# Interface changes in a nanobody against a Methylobacterium DUF4926 protein

The surface that the nanobody covers on its target, a DUF4926 domain-containing protein from Methylobacterium, consists mostly of β-strands, with a few residues from adjoining loops. It mixes nonpolar side chains with charged ones, several of them glutamates. All structures and binding effects described here come from computation, and none has been checked by experiment.

Target sequence: MSVVAAFARSSPGSPAEIRELDLVRLAVPVRSDAGQDVPAGAVGTVVGIWAGGSGFEVEFSEPFEALATVRSREISDHQPFHG

Starting nanobody (VHH): QVQLVESGGGMVQPGGSLRLSCAASGFIIITNFMSWVRRAPGKGPEWVSYITRRVGKKIYADSVKGRFTISRDNAKNTLYLQMNSLKPEDTALYYCARRVPSWGSQSDYWGQGTQVTVSS

Computed backbone of the complex, before any changes:
């Protein structure tokens, strides 16, 4: 748990590079692979990066379990993974 | 009540192998992000491996990539770490962790750990 202190300084307003395992928040609703609408504001975990970094595979658990392809324009904010 | 119990640690010579187990209760492994974390003497925790929920994507720290394999047996609700080609620097207390990511902070649930010692 103490690893939190090592990365407490995430870089707000610096969307330099979204990496695998980062958390992302949706700016807009996104259709899941199963055809569900994942609402704006939902937070998910990046589990894949596609097309040279232009798209992300994101896994959500709330409001329901979903897997969706999310583009960078559909992301309002991210939080770096801090293992 | 959430409980994680690690086992399978021990003493091995360099180049040896061990398989760690983590029996989970109070939650279902496949619906959670699970990881192995280690703490070497005098050091803070170091993330070793991570397995994502339903996709089951396996991700490793550079220091163990190619030598360690994370896996799970969903019927037994158990997480594993196969450690091959062990080195003295792998000596650490190894923890199984359930990670509950939330914005702004992470909630981690840890076991008590299992000791791995690699020495001649």
């Amino acid at each position: 748990m103490s690893v939190v202190a090592a990365f407490a300084r995430s870089s707000p307003g610096s969307p330099a590079e979204i990496r695998e395992l980062d958390l992302v928040r949706l700016a807009v609703p996104v259709r899941s692979d199963a055809g569900q609408d994942v609402p704006a504001g939902a937070v998910g975990t990046v589990v894949g990066i596609w097309a040279g970094g232009s798209g992300f595979e994101v896994e959500f658990s709330e409001p329901f379990e979903a897997l969706a392809t999310v583009r960078s324009r559909e992301i309002s904010d991210h939080q770096p993974f801090h293992g | 009540q959430v409980q994680l119990v690690e086992s399978g640690g021990g003493m091995v010579q360099p180049g040896g192998s061990l398989r760690l187990s983590c029996a989970a209760s109070g939650f279902i492994i496949i619906t959670n992000f699970m990881s192995w974390v280690r703490r070497a003497p005098g050091k803070g925790p170091e993330w070793v491996s991570y397995i994502t929920r339903r996709v089951g994507k396996k991700i490793y720290a550079d220091s163990v990539k190619g030598r360690f394999t994370i896996s799970r047996d969903n019927a037994k609700n158990t997480l594993y770490l196969q450690m091959n080609s062990l080195k003295p620097e792998d000596t650490a207390l190894y923890y199984c962790a359930r990670r509950v990511p939330s914005w702004g902070s992470q909630s981690d649930y840890w076991g008590q750990g299992t000791q791995v010692t690699v020495s001649s």

Residues are numbered sequentially along each chain, without an antibody numbering scheme. Every swap is made in the binder, and each design is built on and compared with the current lead, the best design up to that point. The first lead is the starting nanobody, which cannot be placed reliably on the target.

(1) F33T in CDR1, Y50M and V55H in CDR2, and R99N in CDR3 are together predicted to diminish binding. The swaps remove two aromatic side chains and a positive charge, and replace a small nonpolar residue with histidine. Neither this design nor the start has a dependable binding geometry, so contacts cannot explain the loss. The swaps are dropped.

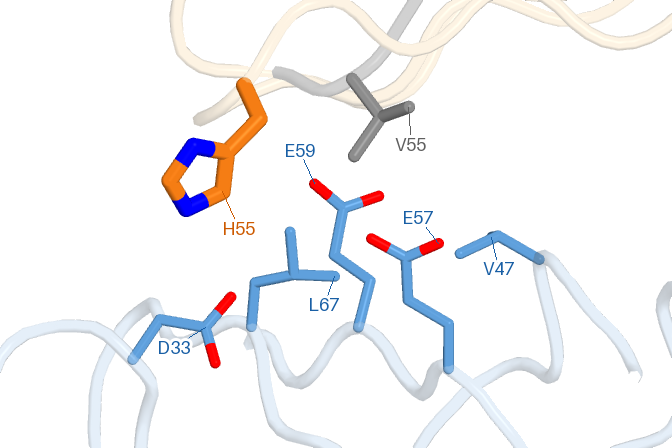
Binder swap V55H is shown with the old side chain in gray, the new one in orange, and target residues D33, V47, E57, E59 and L67 in blue. Dashes in these pictures mark polar contacts in a single prediction; a bond that most other predictions lack is treated as absent in the text.

(2) R54F, in CDR2, leaves predicted binding about the same. Exchanging a flexible cation for an aromatic ring does not settle the nanobody into a defined position, and the starting sequence remains the current lead.

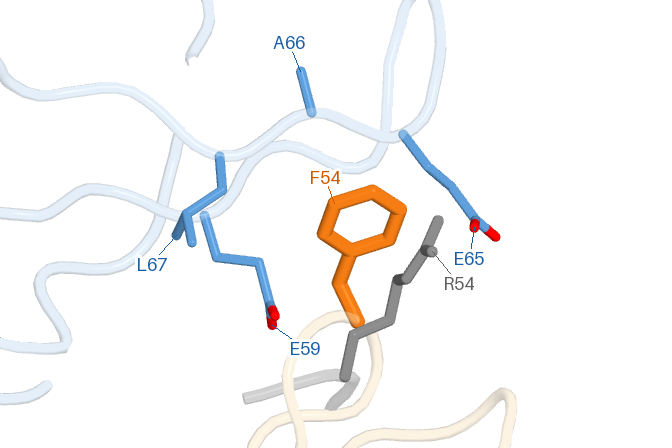
Binder swap R54F is shown with target E59, E65, A66 and L67.

(3) For D108E, in CDR3, the predicted effect is neutral. The side chain keeps its negative charge and grows by one methylene group, while the binder's placement stays uncertain. The swap is not kept.

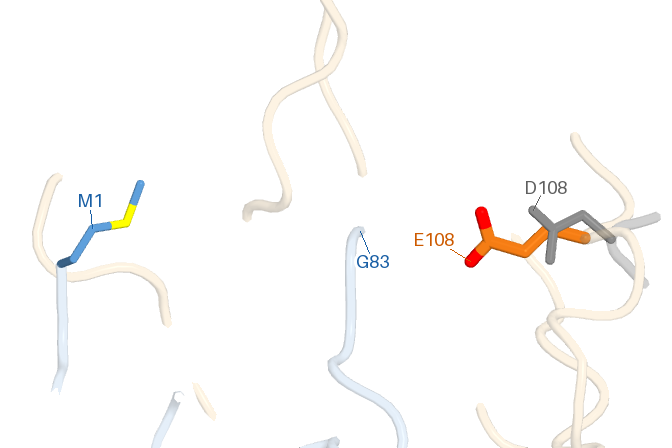
Binder swap D108E appears with target M1 and G83.

(4) S107T, also in CDR3, is computed to make little difference. Threonine retains the hydroxyl and adds a methyl group, but there is still no trustworthy interface to inspect. The current lead is unchanged.

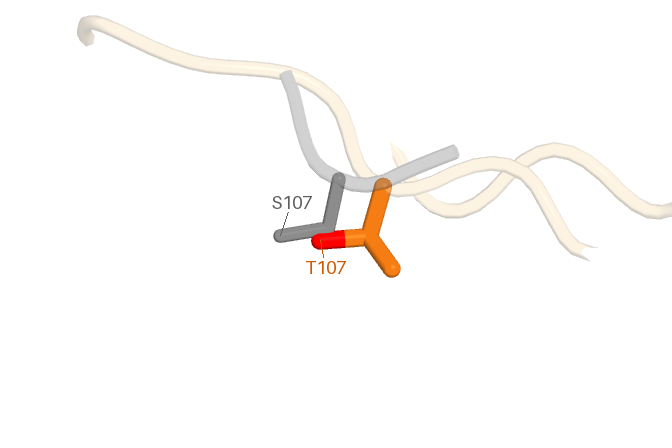
Binder swap S107T is shown, with no target residue near enough to draw.

(5) S102T is predicted to bind about as well as the current lead. The same conservative exchange, earlier in CDR3, again leaves the complex poorly defined and is set aside.

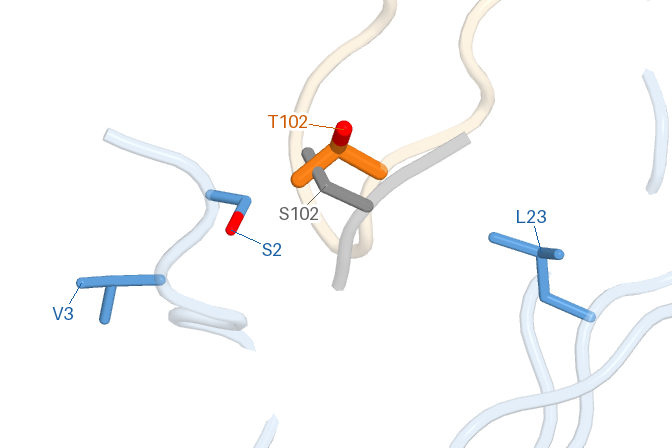
Binder swap S102T is shown with target S2, V3 and L23.

(6) F33D, in CDR1, is predicted to boost binding. The nanobody now takes up a defined position, with binder D33 close to target E59. Two neighboring carboxylates should repel, so this contact does not explain the gain. Removing the bulky ring may let the loops settle against the target, although design 1 also removes it, among other swaps, without benefit. This design becomes the current lead.

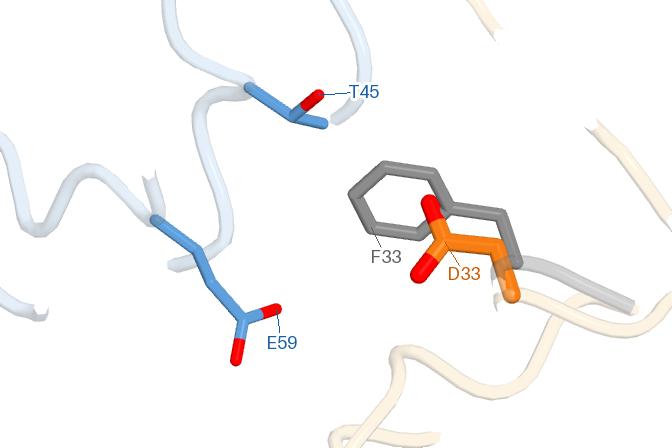
Binder swap F33D is shown with target T45 and E59.

(7) Q106M, in CDR3, has no appreciable effect on predicted binding. The glutamine only grazes target F81, whereas methionine rests against it, a pairing that suits a flexible nonpolar side chain. Elsewhere, binder R53 loses its packing against target S61, which may offset the new contact. The swap is not carried forward.

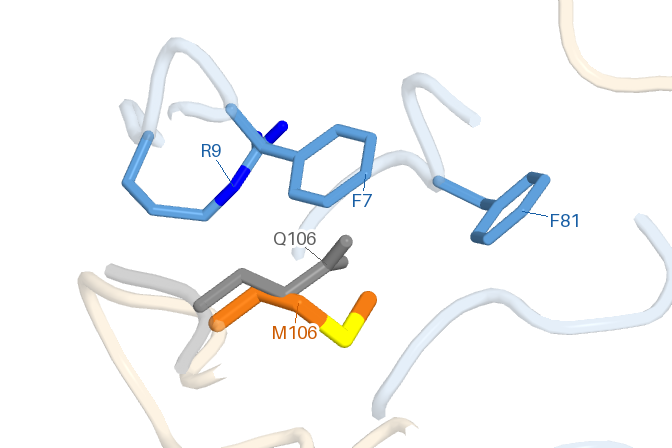
Binder swap Q106M is shown with target F7, R9 and F81, with the old binder overlaid on the new pose.

(8) R54F, now in the presence of binder D33, is predicted to bind much more tightly. The arginine makes only marginal contact with target E59. Phenylalanine lies against target E59, E65 and A66, and its backbone hydrogen-bonds to E59. The backbone of binder S102 also gains a hydrogen bond to target Q79. In exchange, binder T52 loses its packing against target V47, and binder R53 gives up both its packing against target E59 and a hydrogen bond to the backbone of target F60.

Although this patch is acidic, the ring plausibly suits it by covering the alanine and the nonpolar stems of the glutamates. The contrast with design 2 suggests that the benefit depends on F33D first establishing a binding geometry. This design becomes the current lead.

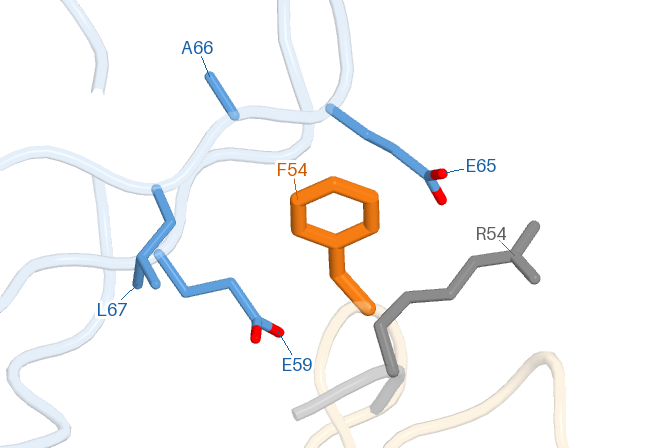
Binder swap R54F appears with target E59, E65, A66 and L67.

(9) The combination of R53K and F54Y in CDR2 with D108Y and Y109V in CDR3 is computed to be strongly unfavorable. Binder K53 preserves the salt bridge to target E65 and adds contacts with target E59 and S61. Binder Y54, however, packs only against target E65 and loses the backbone hydrogen bond to target E59. Binder Y108 merely brushes target F81, and position 109 makes no lasting contact before or after.

The nanobody shifts, gaining contacts that include a salt bridge from binder K57 to target E20, but losing the hydrogen bonds from binder T52 to target E59 and from binder S102 to target Q79. A disturbed fit around E59 is a plausible cause, though no single swap can be blamed. All four are discarded.

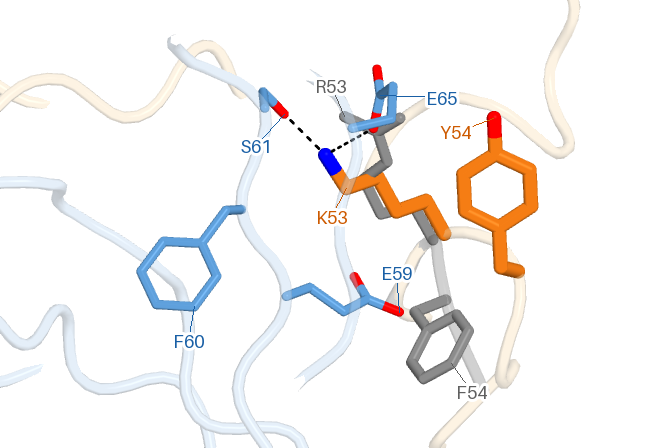
Binder swaps F54Y and R53K are shown with target E59, F60, S61 and E65, with the old binder overlaid on the new pose.

(10) For V55A, in CDR2, the predicted effect is positive. Alanine keeps both of valine's interactions, a backbone hydrogen bond to target E59 and packing against target L67, and binder K57 now reaches L67 as well. The smaller side chain may leave room for its neighbor to approach. V55A joins F33D and R54F in the current lead.

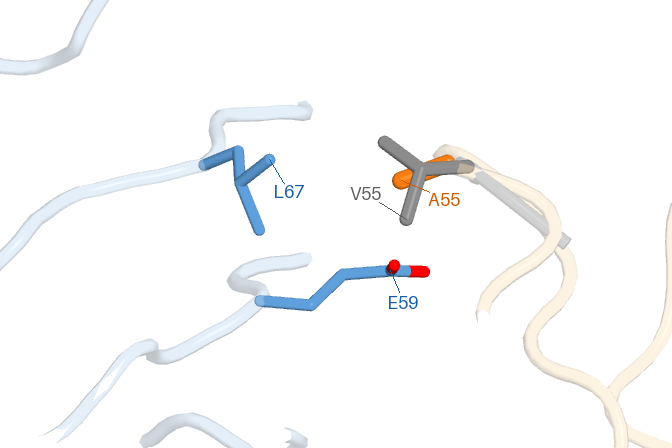
Binder swap V55A is shown with target E59 and L67.

(11) A design with F54R and A55V in CDR2 and P101V and Q106Y in CDR3 is predicted to bind far more weakly. Binder R54 forms a salt bridge with target E65 but lacks the ring's packing and the backbone hydrogen bond to target E59. Binder V55 keeps its own hydrogen bond and packs more widely, while V101 and Y106 firm up slight contacts with target L23 and H82, respectively. The nanobody moves, and binder K57 loses its salt bridge to target E57 and its contact with target L67. Undoing two earlier gains probably accounts for much of the decline, although the CDR3 swaps are not tested separately. The current lead stands.

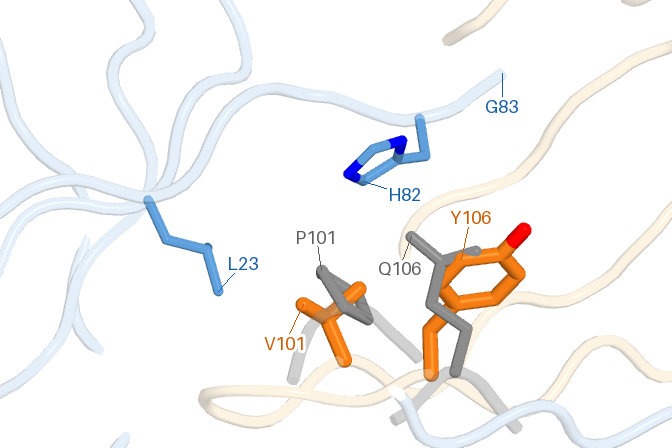
Binder swaps Q106Y and P101V are shown with target L23, H82 and G83, with the old binder overlaid on the new pose.

(12) F54G is predicted to diminish binding sharply. Glycine retains only a glancing contact with target E59, so the ring's packing and the backbone hydrogen bond both disappear. Binder A55 also loses its packing against target L67. Binder D33 no longer sits beside the like charge of target E59, but any relief is insufficient. This single swap supports a central role for the ring, and glycine's flexibility may loosen CDR2 further. F54 is retained.

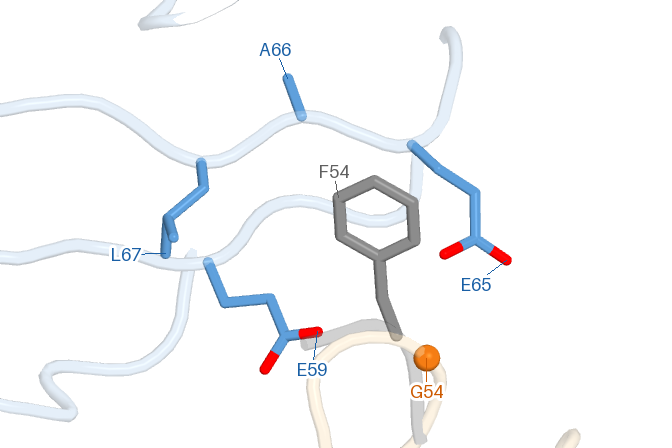
Binder swap F54G is shown with target E59, E65, A66 and L67.

(13) S107T, made this time on a lead with a defined interface, is computed to be neutral. Neither serine nor threonine makes a persistent contact with the target, which fits the lack of effect. The swap is not kept.

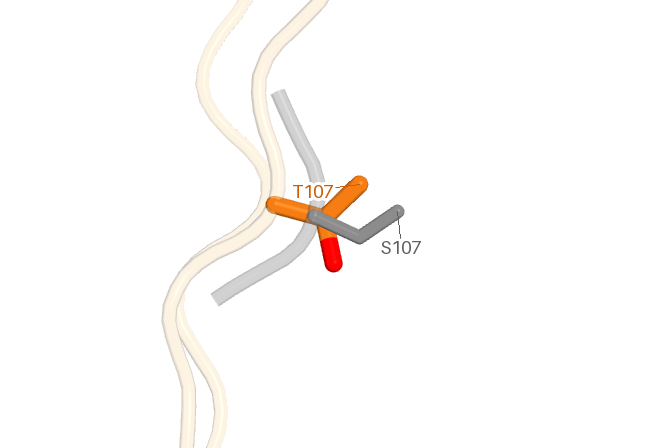
Binder swap S107T appears alone, as no target residue lies close enough to draw.

(14) With Q106M, predicted binding is essentially unchanged. Glutamine's faint contacts with target F81 and H82 give way to methionine packing against F81. As in design 7, closer contact with this ring brings no clear benefit, and the current lead stays.

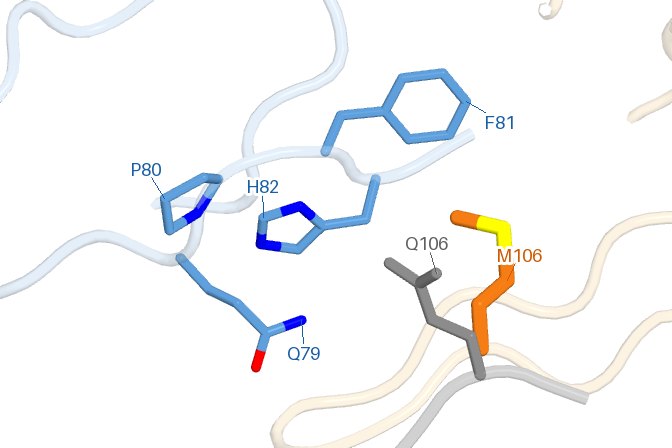
Binder swap Q106M is shown with target Q79, P80, F81 and H82.

(15) For W103E, in CDR3, the predicted effect is strongly negative. The tryptophan nestles among target L23, V24, R25, V43, D77, H78 and Q79, whereas glutamate holds on to none of them. The nanobody shifts, and binder R99 gains contacts with target L21 and L23. Packing is lost between binder W47 and target G83 and between binder A55 and target L67, as is the backbone hydrogen bond from binder G104 to target Q79. A smaller, charged side chain presumably cannot replace the broad indole surface on this partly nonpolar patch. W103 is retained.

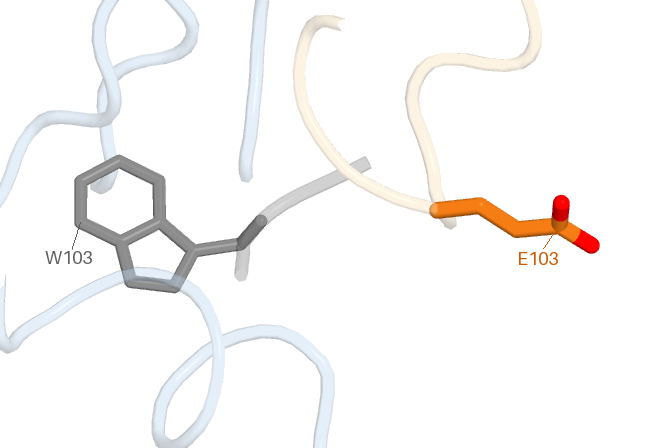
Binder swap W103E is shown with the old binder overlaid on the new pose and no target residue near enough to draw.

(16) T52R, in CDR2, is computed to be highly unfavorable. The threonine both hydrogen-bonds to target E59 and packs against it, while with arginine the nanobody can no longer be placed reliably. Arginine offers a complementary charge but is probably too long for a position so close to the target. The swap is discarded.

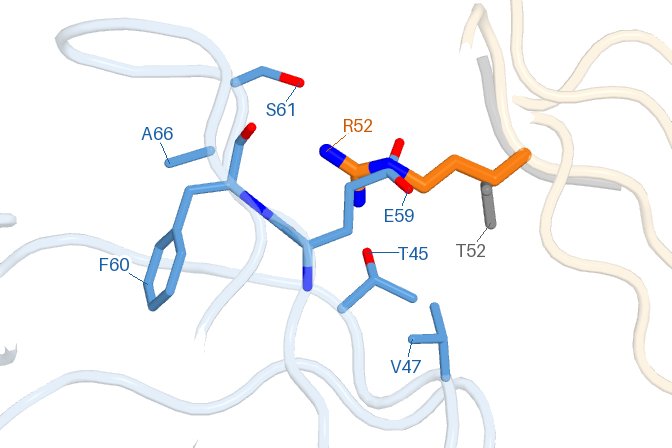
Binder swap T52R is shown with target T45, V47, E59, F60, S61 and A66, with the variant overlaid on the earlier design's pose.

(17) G104E, Q106M, S107T and D108V, all in CDR3, are together predicted to boost binding. Binder M106 forms a backbone-to-backbone hydrogen bond with target F7 and packs against target F81. Binder V108, at a position that had no stable contact, pairs its backbone with that of target A5 and leans on target F7. Binder E104 gives up glycine's backbone hydrogen bond to target Q79 and only skims target F7 and R9, while binder T107 lightly touches target V4, A5 and A6.

The pattern suggests strand pairing between CDR3 and the target's N-terminal segment, which valine's preference for β-structure could assist. Credit nevertheless belongs to the set, since Q106M and S107T are each neutral alone and the other two are never isolated. All four are kept.

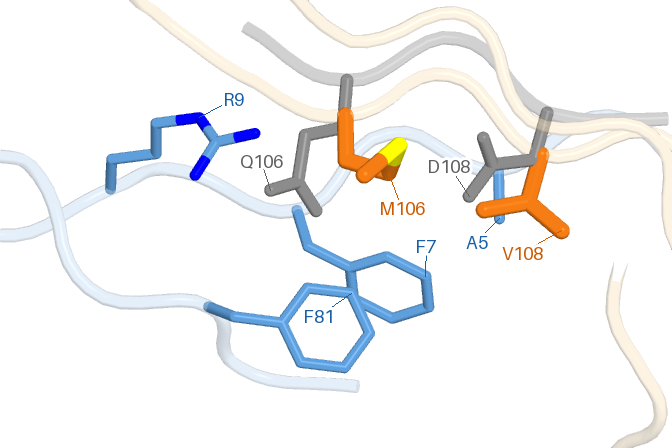
Binder swaps Q106M and D108V are shown with target A5, F7, R9 and F81, with the old binder overlaid on the new pose.

Design 17 is the best overall, carrying F33D, R54F, V55A, G104E, Q106M, S107T and D108V. Its interface is modeled with confidence, and it is predicted to bind far more tightly than the starting nanobody.

Final sequence: QVQLVESGGGMVQPGGSLRLSCAASGFIIITNDMSWVRRAPGKGPEWVSYITRFAGKKIYADSVKGRFTISRDNAKNTLYLQMNSLKPEDTALYYCARRVPSWESMTVYWGQGTQVTVSS

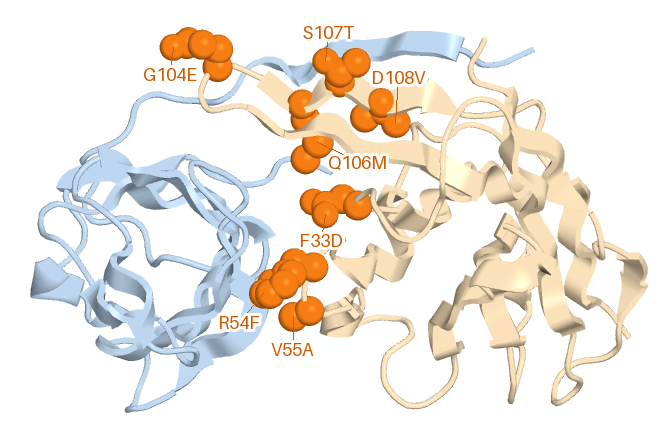
The whole final complex is shown with the target in pale blue, the binder in pale orange, and side chains that differ from the start as orange spheres.

Against this target, the predictions favor a CDR2 that fits closely around target E59, with hydrogen bonds from a compact T52 and from the backbone of binder residues 53 to 55. Phenylalanine is preferred at binder position 54, and alanine over valine at 55. Binder R53 and K57 form flanking salt bridges with target E65 and E57, respectively. Aspartate is favored over phenylalanine at binder position 33, for reasons the contacts do not reveal.

In CDR3, the predictions favor a large aromatic anchor, W103, on the patch around target L23 and V43. They also favor the group of swaps that includes nonpolar M106 and V108, whose backbones, with that of binder W110, pair with target F7, A5 and V3. Binder W47 and Y50 cover target L21 and F81 in the model, although neither is tested alone. The main changes to avoid are stripping the ring from binder position 54 or 103 and placing a long side chain at 52. Charge matching alone is a poor guide, since beside the target's glutamates arginine is predicted to do much worse than threonine at 52 and, once the interface is defined, than phenylalanine at 54.